Substitutions in a nanobody against polyhydroxyalkanoic acid synthase

The target is a polyhydroxyalkanoic acid synthase from Pseudomonadota, possibly just one domain of it. The site takes in a strand near the N-terminus, the loop after it, a neighbouring turn and strand, and part of a helix.

Target sequence: MAKPMVVEIPHELGRDEARRRIDEGTVRVREALGKSGIAINTLAWTGDRLDYSVTAMTQTVDGQIDVGQDVVRVEVRMPLLLSMFAQKIQKIVGKEGNKLLLTKK

Starting nanobody (VHH): QVQLVESGGGMVQPGGSLRLSCAASGFTFRNARMSWVRRAPGKGPEWVSTIGRSGRNTSYADSVKGRFTISRDNAKNTLYLQMNSLKPEDTALYYCTARDFPLGYTLGPSPEYWGQGTQVTVSS

Backbone model:
Amino acid sequence: MAKPMVVEIPHELGRDEARRRIDEGTVRVREALGKSGIAINTLAWTGDRLDYSVTAMTQTVDGQIDVGQDVVRVEVRMPLLLSMFAQKIQKIVGKEGNKLLLTKK
Amino acid sequence: QVQLVESGGGMVQPGGSLRLSCAASGFTFRNARMSWVRRAPGKGPEWVSTIGRSGRNTSYADSVKGRFTISRDNAKNTLYLQMNSLKPEDTALYYCTARDFPLGYTLGPSPEYWGQGTQVTVSS
Repeated sequence: MAKPMVVEIPHELGRDEARRRIDEGTVRVREALGKSGIAINTLAWTGDRLDYSVTAMTQTVDGQIDVGQDVVRVEVRMPLLLSMFAQKIQKIVGKEGNKLLLTKK
Repeated sequence: QVQLVESGGGMVQPGGSLRLSCAASGFTFRNARMSWVRRAPGKGPEWVSTIGRSGRNTSYADSVKGRFTISRDNAKNTLYLQMNSLKPEDTALYYCTARDFPLGYTLGPSPEYWGQGTQVTVSS
């Protein structure tokens, strides 16, 4: 199994609002992936943890998003073939996550 | 090189007040989540208070709520703890800690920095 990548994103929203914003984002992601033919294996909350798994062309990416009171931790597990893009993906997740979790837009 | 240097500790009588300071250098202070942690004699570390990057999001342990106030001055790279109505059980070595988010987020686990601590002794 490929080594997980971690991104931690601080926020000042409180757990409930951060969770709500992330959940709203999943609706848009689910719709976009459906139109692209990408299979969603899992996209489910257990408490404040969102577990996700998607498969495209036999490659599976999975992980979890843990929503804390003042930080969100994103863990991404990528197949070895895609691991060469890990740093780019980590930066995208961090930058877009930071934008999503800003108090004002 | 990262440094967190606490000051303002000392001896006070019960009911007294002290203000602790923590001077920070070697990282972007305004991006860090800051906390105070204390260690009483013969005990493990006890979280006291945390303040978010903006200074607006604060939290406190139940044992100090209403008596202690955490604050920060991002222009001076300094964290503060105002301690009022001090009790003998507040006697401890008080540490300044930081969770660093250099980009506003971290790739990998956020680094955690600790100061050497400043002693607070409350006795009659």

Numbering is sequential along each chain rather than by an antibody scheme. All structures and binding changes here are computed, not measured. The starting nanobody is the first baseline, meaning the best design so far, and it cannot be placed reliably on the target.

Trial 1 makes S54R in CDR2 with Y105S and L107Q in CDR3, and predicted binding is reduced. Neither design has a trustworthy pose, so contacts cannot explain why.

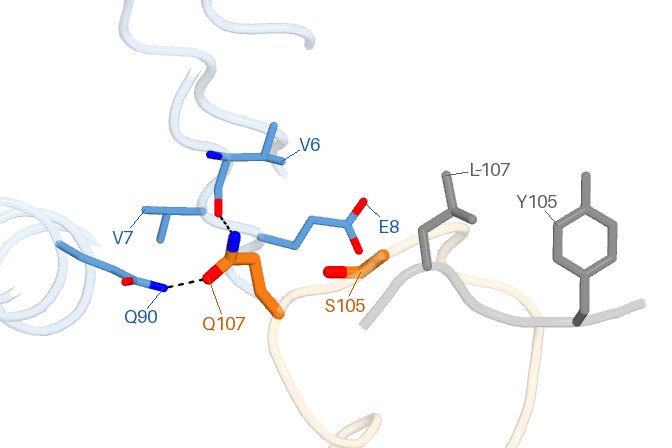
Y105S and L107Q near target V6, V7, E8 and Q90, with the old binder laid onto the new pose, old side chains gray, new ones orange and target residues blue. Throughout, dashed lines are the polar contacts of just the one model drawn; only those that persist from model to model count as bonds in the text.

Trial 2 tries Y105F alone, and predicted binding is essentially unchanged. The ring loses its hydroxyl, the placement stays uncertain, and the substitution is not kept.

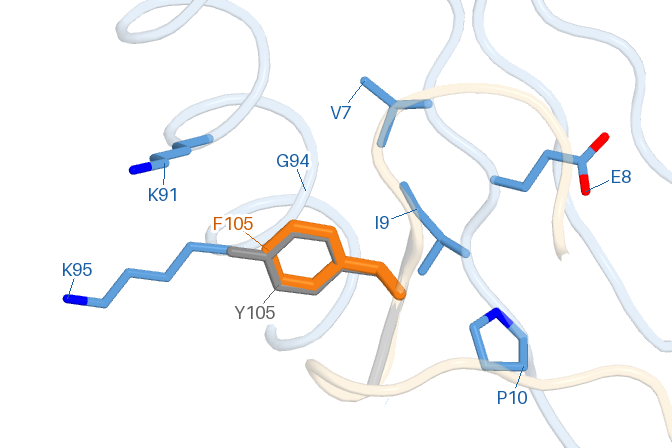
Y105F among target V7, I9, K91 and G94.

Trial 3 combines S54G with the CDR3 substitutions R99K and G104V, and predicted affinity decreases. Removing and adding glycines could alter loop flexibility, but there is no dependable structure to check that against.

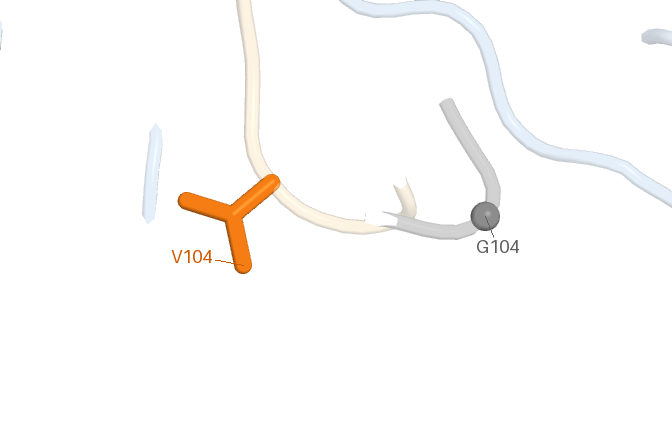
G104V, with the old binder laid onto the new pose and no target residue near enough to draw.

With R53V in CDR2, trial 4 leaves predicted affinity about the same. Dropping this positive charge does not settle the pose, and the starting design remains the baseline.

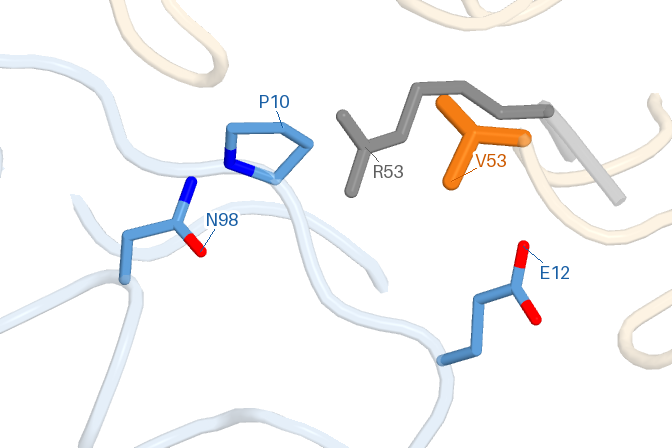
R53V near target P10, E12 and N98.

Trial 5 puts F101Y, L107I and G108Y into CDR3, and the modelled interaction gets much stronger. A defined pose appears. Binder Y101 lies against target E8 and P10 and hydrogen-bonds to E8, which a phenylalanine side chain cannot do. Binder I107 rests on target V7 and Q90. Binder Y108 covers target V6, E8 and R73 while its backbone bonds to that of V6, suggesting that CDR3 pairs with the strand's edge. The three substitutions share the credit, and all enter the baseline.

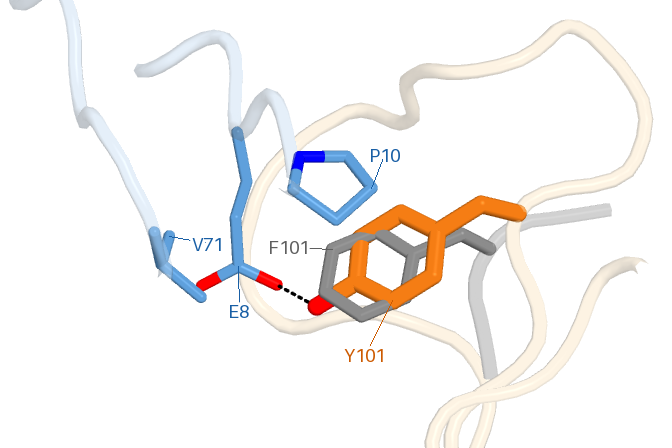
F101Y beside target E8, P10 and V71.

Trial 6 makes Y101F, I107L and Y108R, and predicted affinity decreases sharply. The pose becomes unreliable again, so the strand contacts can no longer be traced. Two substitutions are reversions, and arginine may be repelled by target R73, but their effects cannot be separated.

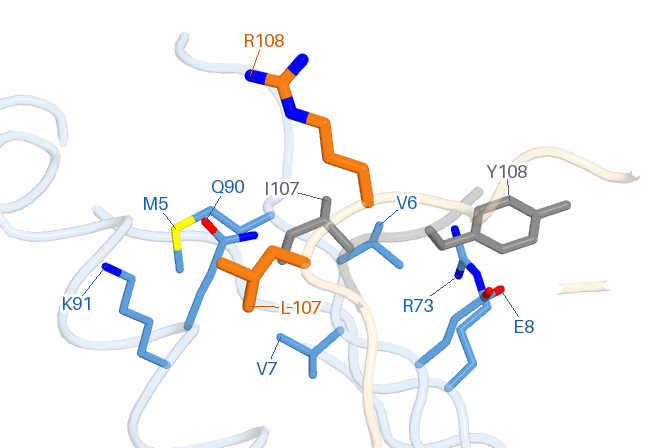
Y108R and I107L near target V6, V7, E8, R73 and Q90.

Trial 7 brings S54L and R56K to CDR2 and L103K to CDR3, and predicted binding is improved. Binder position 54 loses its side-chain hydrogen bond to target E12 but retains its backbone bond. Where binder R56 only grazed the target, K56 lies against E12, and the backbones of binder G55, K56 and N57 now bond to that glutamate too. Binder K103, like the leucine before it, hardly reaches target N98. A closer wrap around E12 plausibly explains the gain, and all three substitutions are carried forward.

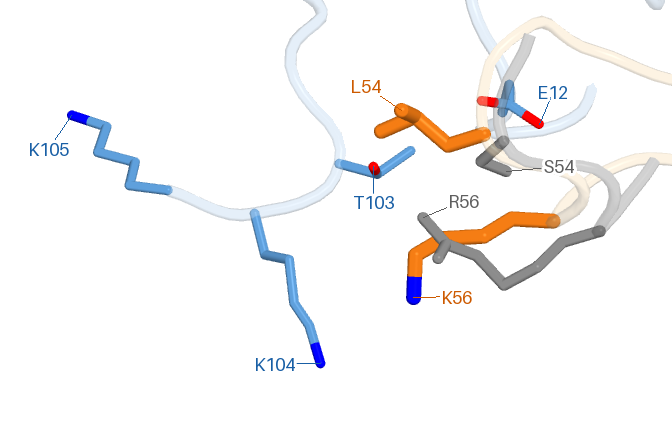
R56K and S54L with target E12, T103 and K105.

Trial 8 tests G104W alone, and predicted binding is greatly reduced. The binder's glycine sits just within reach of target I9, P10 and N98, whereas tryptophan leaves no credible pose. Probably there is too little room, or the loop needs a backbone shape that favors glycine.

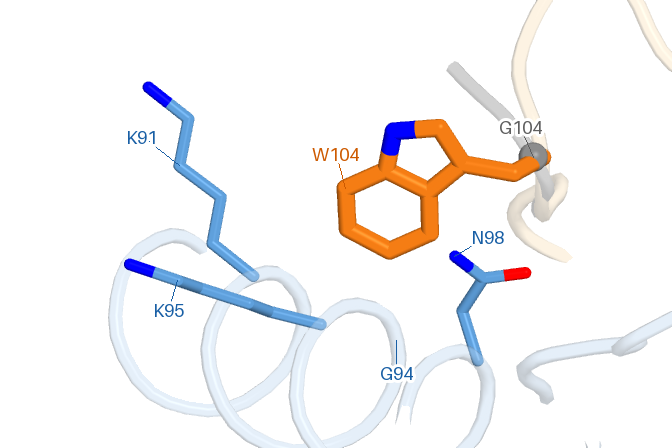
G104W near target K91, G94, K95 and N98.

In trial 9, L54R, G104K and Y105N make the modelled interaction much weaker. The placement is again uncertain. In the baseline, binder Y105 nestles against target V7, I9 and G94, a nonpolar patch that asparagine would cover poorly. Losing the binder's G104 could also account for the result.

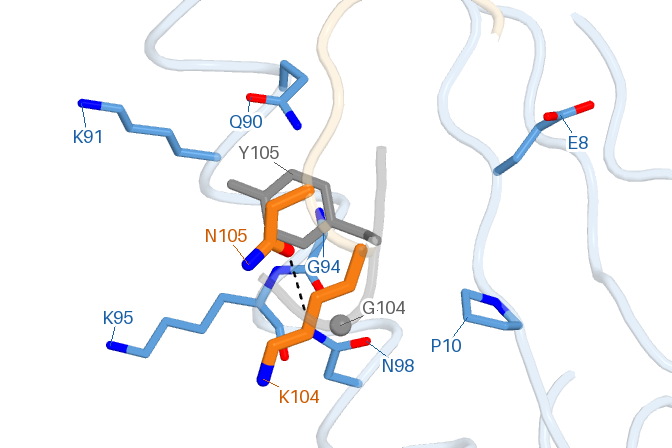
Y105N and G104K near target E8, P10, G94 and N98.

Trial 10 changes CDR2 with R53H, L54M and N57D, and predicted affinity decreases a great deal. Binder H53 and M54 pick up contacts with target D70, and position 54 loses its backbone bond to target E12. Binder N57 had hydrogen-bonded to D70; D57 gains a salt bridge to target R15 but puts a negative charge beside D70. Binder R33 also loses its salt bridge to D70. These costs seem to outweigh the new contacts.

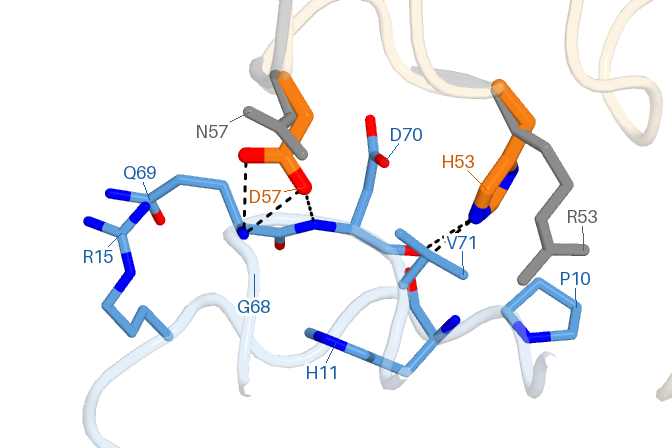
N57D and R53H near target H11, R15, Q69 and D70, with the old binder laid onto the new pose.

Trial 11 makes R33Y in CDR1, and the modelled interaction gets far weaker. The arginine forms a salt bridge with target D70 and leans on P10 and V71, while the tyrosine variant has no reliable placement. This lone substitution shows that binder R33 matters, likely through its charge and reach.

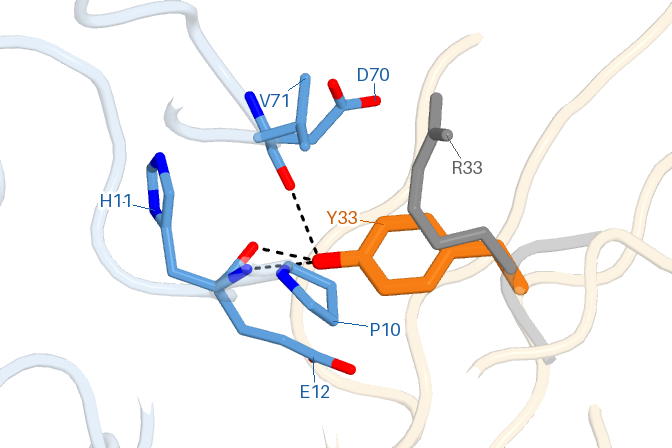
R33Y near target P10, D70 and V71.

Trial 12 combines G52Q, L54I and N57D in CDR2, and predicted binding is strongly reduced. Binder Q52 only brushes target E12 and D70, adding little over glycine, and I54 keeps the backbone bond to E12. Binder D57 holds none of asparagine's contacts with target E12, Q69 and D70. Aspartate near this acidic patch is again a suspect, though not an isolated one.

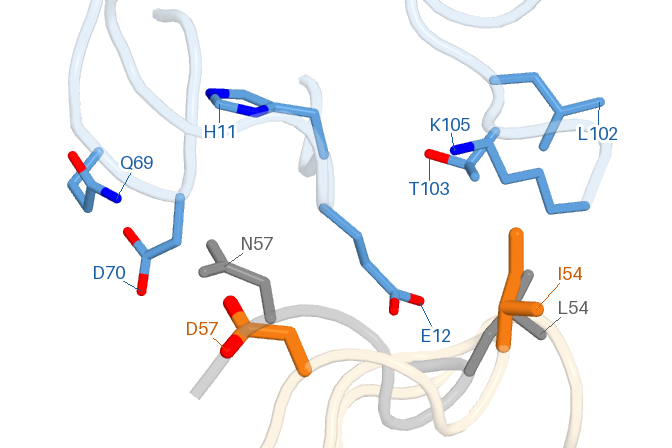
N57D and L54I near target E12, Q69 and D70.

For K56S, Y101F and I107L in trial 13, predicted affinity decreases steeply. Binder S56 still bonds to target E12. Binder F101 stays against target E8 and P10 but lacks tyrosine's hydrogen bond, and L107 keeps target Q90 while losing M5. A new salt bridge from binder R99 to target E8 does not make up the difference. The tyrosine hydroxyl, isoleucine's shape and the lysine may each contribute.

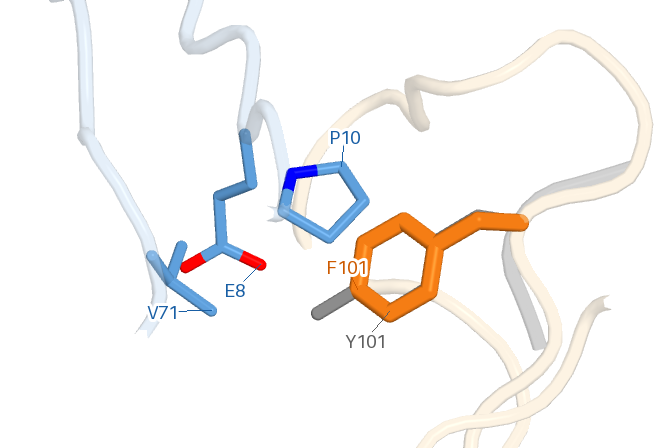
Y101F beside target E8, P10 and V71.

Trial 14 makes Y101N, T106I and I107M in CDR3, and predicted binding is much reduced. Binder N101 loses target E8 and scarcely reaches P10. Binder I106 preserves threonine's backbone pairing with E8, and M107 lies against target Q90 and K91. The missing ring is a plausible cause, although CDR2 also loses backbone bonds to target E12.

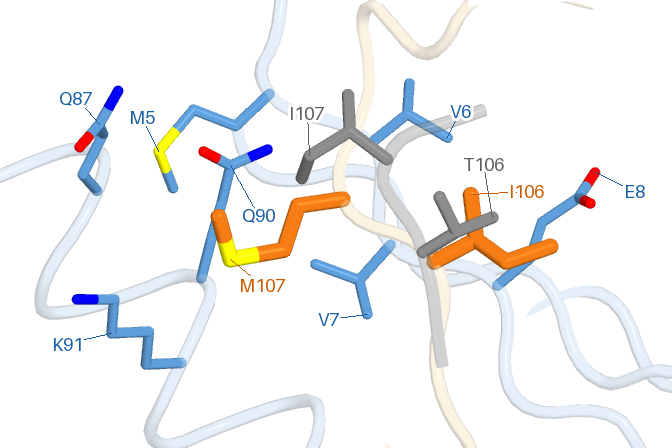
I107M and T106I near target V7, E8, Q90 and K91.

Trial 15 tries G52S alone, and predicted affinity increases. Glycine made only marginal contact with target E12, whereas serine hydrogen-bonds to it. The loop adjusts: binder R53 gains a backbone bond to E12 as G55 and N57 lose theirs, and the N57 side chain bonds to target Q69 and the E12 backbone. A small hydroxyl seems to suit this spot, where the longer glutamine made no such bond. G52S joins the baseline.

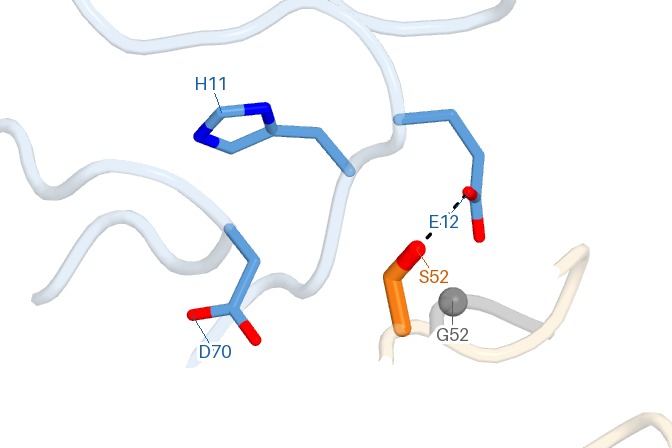
G52S beside target H11, E12 and D70.

Trial 16 introduces G55H, T106N and I107M, and the modelled interaction gets weaker. Binder position 55 remains at the fringe of target E12, and N106 retains the backbone pairing with target E8. The visible loss is at binder M107, which touches target Q90 but no longer V7, so branched isoleucine may fit better.

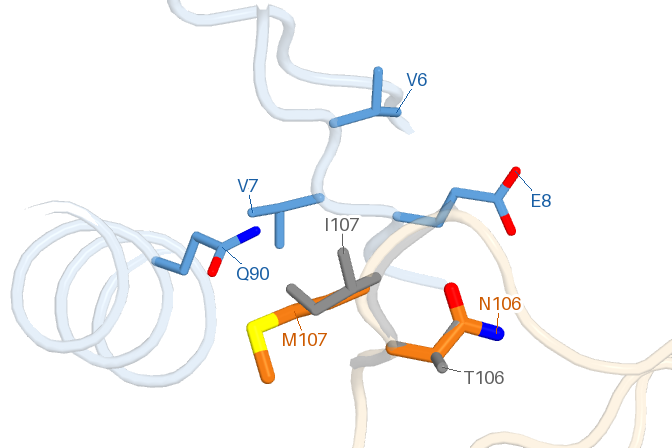
I107M and T106N near target V6, V7, E8 and Q90.

Trial 17 makes L54K, Y105N and I107N, and predicted binding is reduced. Binder K54 holds target E12 as leucine did. Binder N105 leaves the patch of target V7, I9 and G94, and N107 only skims Q90. The backbone pairing with target V6 and E8 also disappears, suggesting that nonpolar side chains hold CDR3 against the strand.

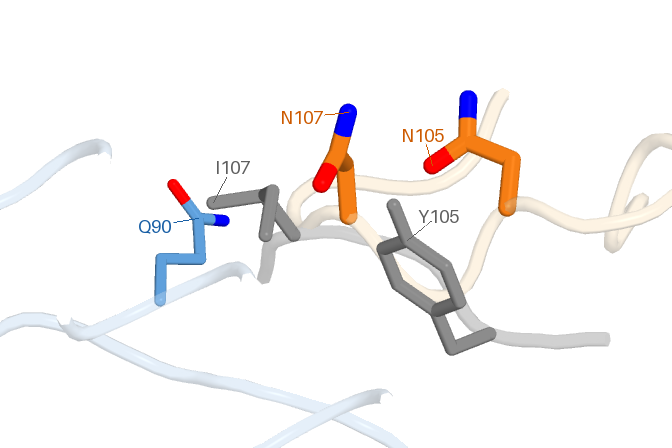
Y105N and I107N near target Q90, with the old binder laid onto the new pose.

The best design overall comes from trial 15 and carries G52S, S54L, R56K, F101Y, L103K, L107I and G108Y. Its predicted binding is greatly improved over the start, with moderate confidence in the modelled interface.

Final sequence: QVQLVESGGGMVQPGGSLRLSCAASGFTFRNARMSWVRRAPGKGPEWVSTISRLGKNTSYADSVKGRFTISRDNAKNTLYLQMNSLKPEDTALYYCTARDYPKGYTIYPSPEYWGQGTQVTVSS

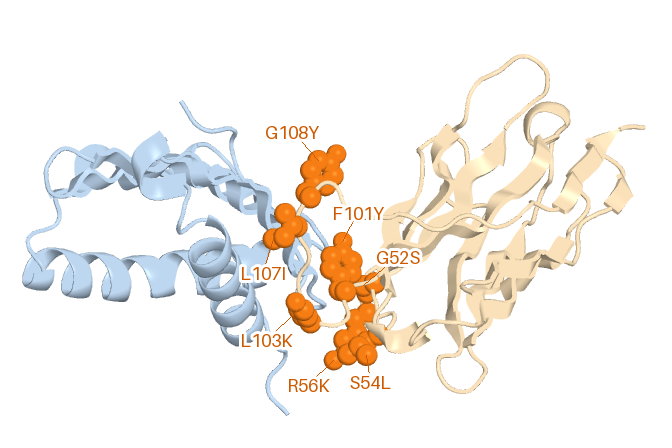
The whole final complex, with the target pale blue, the binder pale orange and side chains that differ from the start as orange spheres.

The predictions favor a CDR3 that runs along the target strand, with the backbones of binder 106 and 108 paired to target E8 and V6. Around that pairing they favor tyrosine at binder 101 for target E8 and P10, tyrosine at 105 for V7, I9 and G94, isoleucine at 107 for V7 and Q90, and tyrosine at 108 over V6. Most of these preferences come from grouped substitutions.

At the acidic loops, they favor a CDR2 whose backbone wraps target E12, helped by a small hydrogen-bond donor at binder 52 and a neutral amide at 57, while binder R33 pairs with target D70. The clearest things to avoid in the binder are bulk at G104 and loss of R33. Less certainly, the predictions also disfavor a negative charge at 57 and small polar side chains at 101, 105 or 107.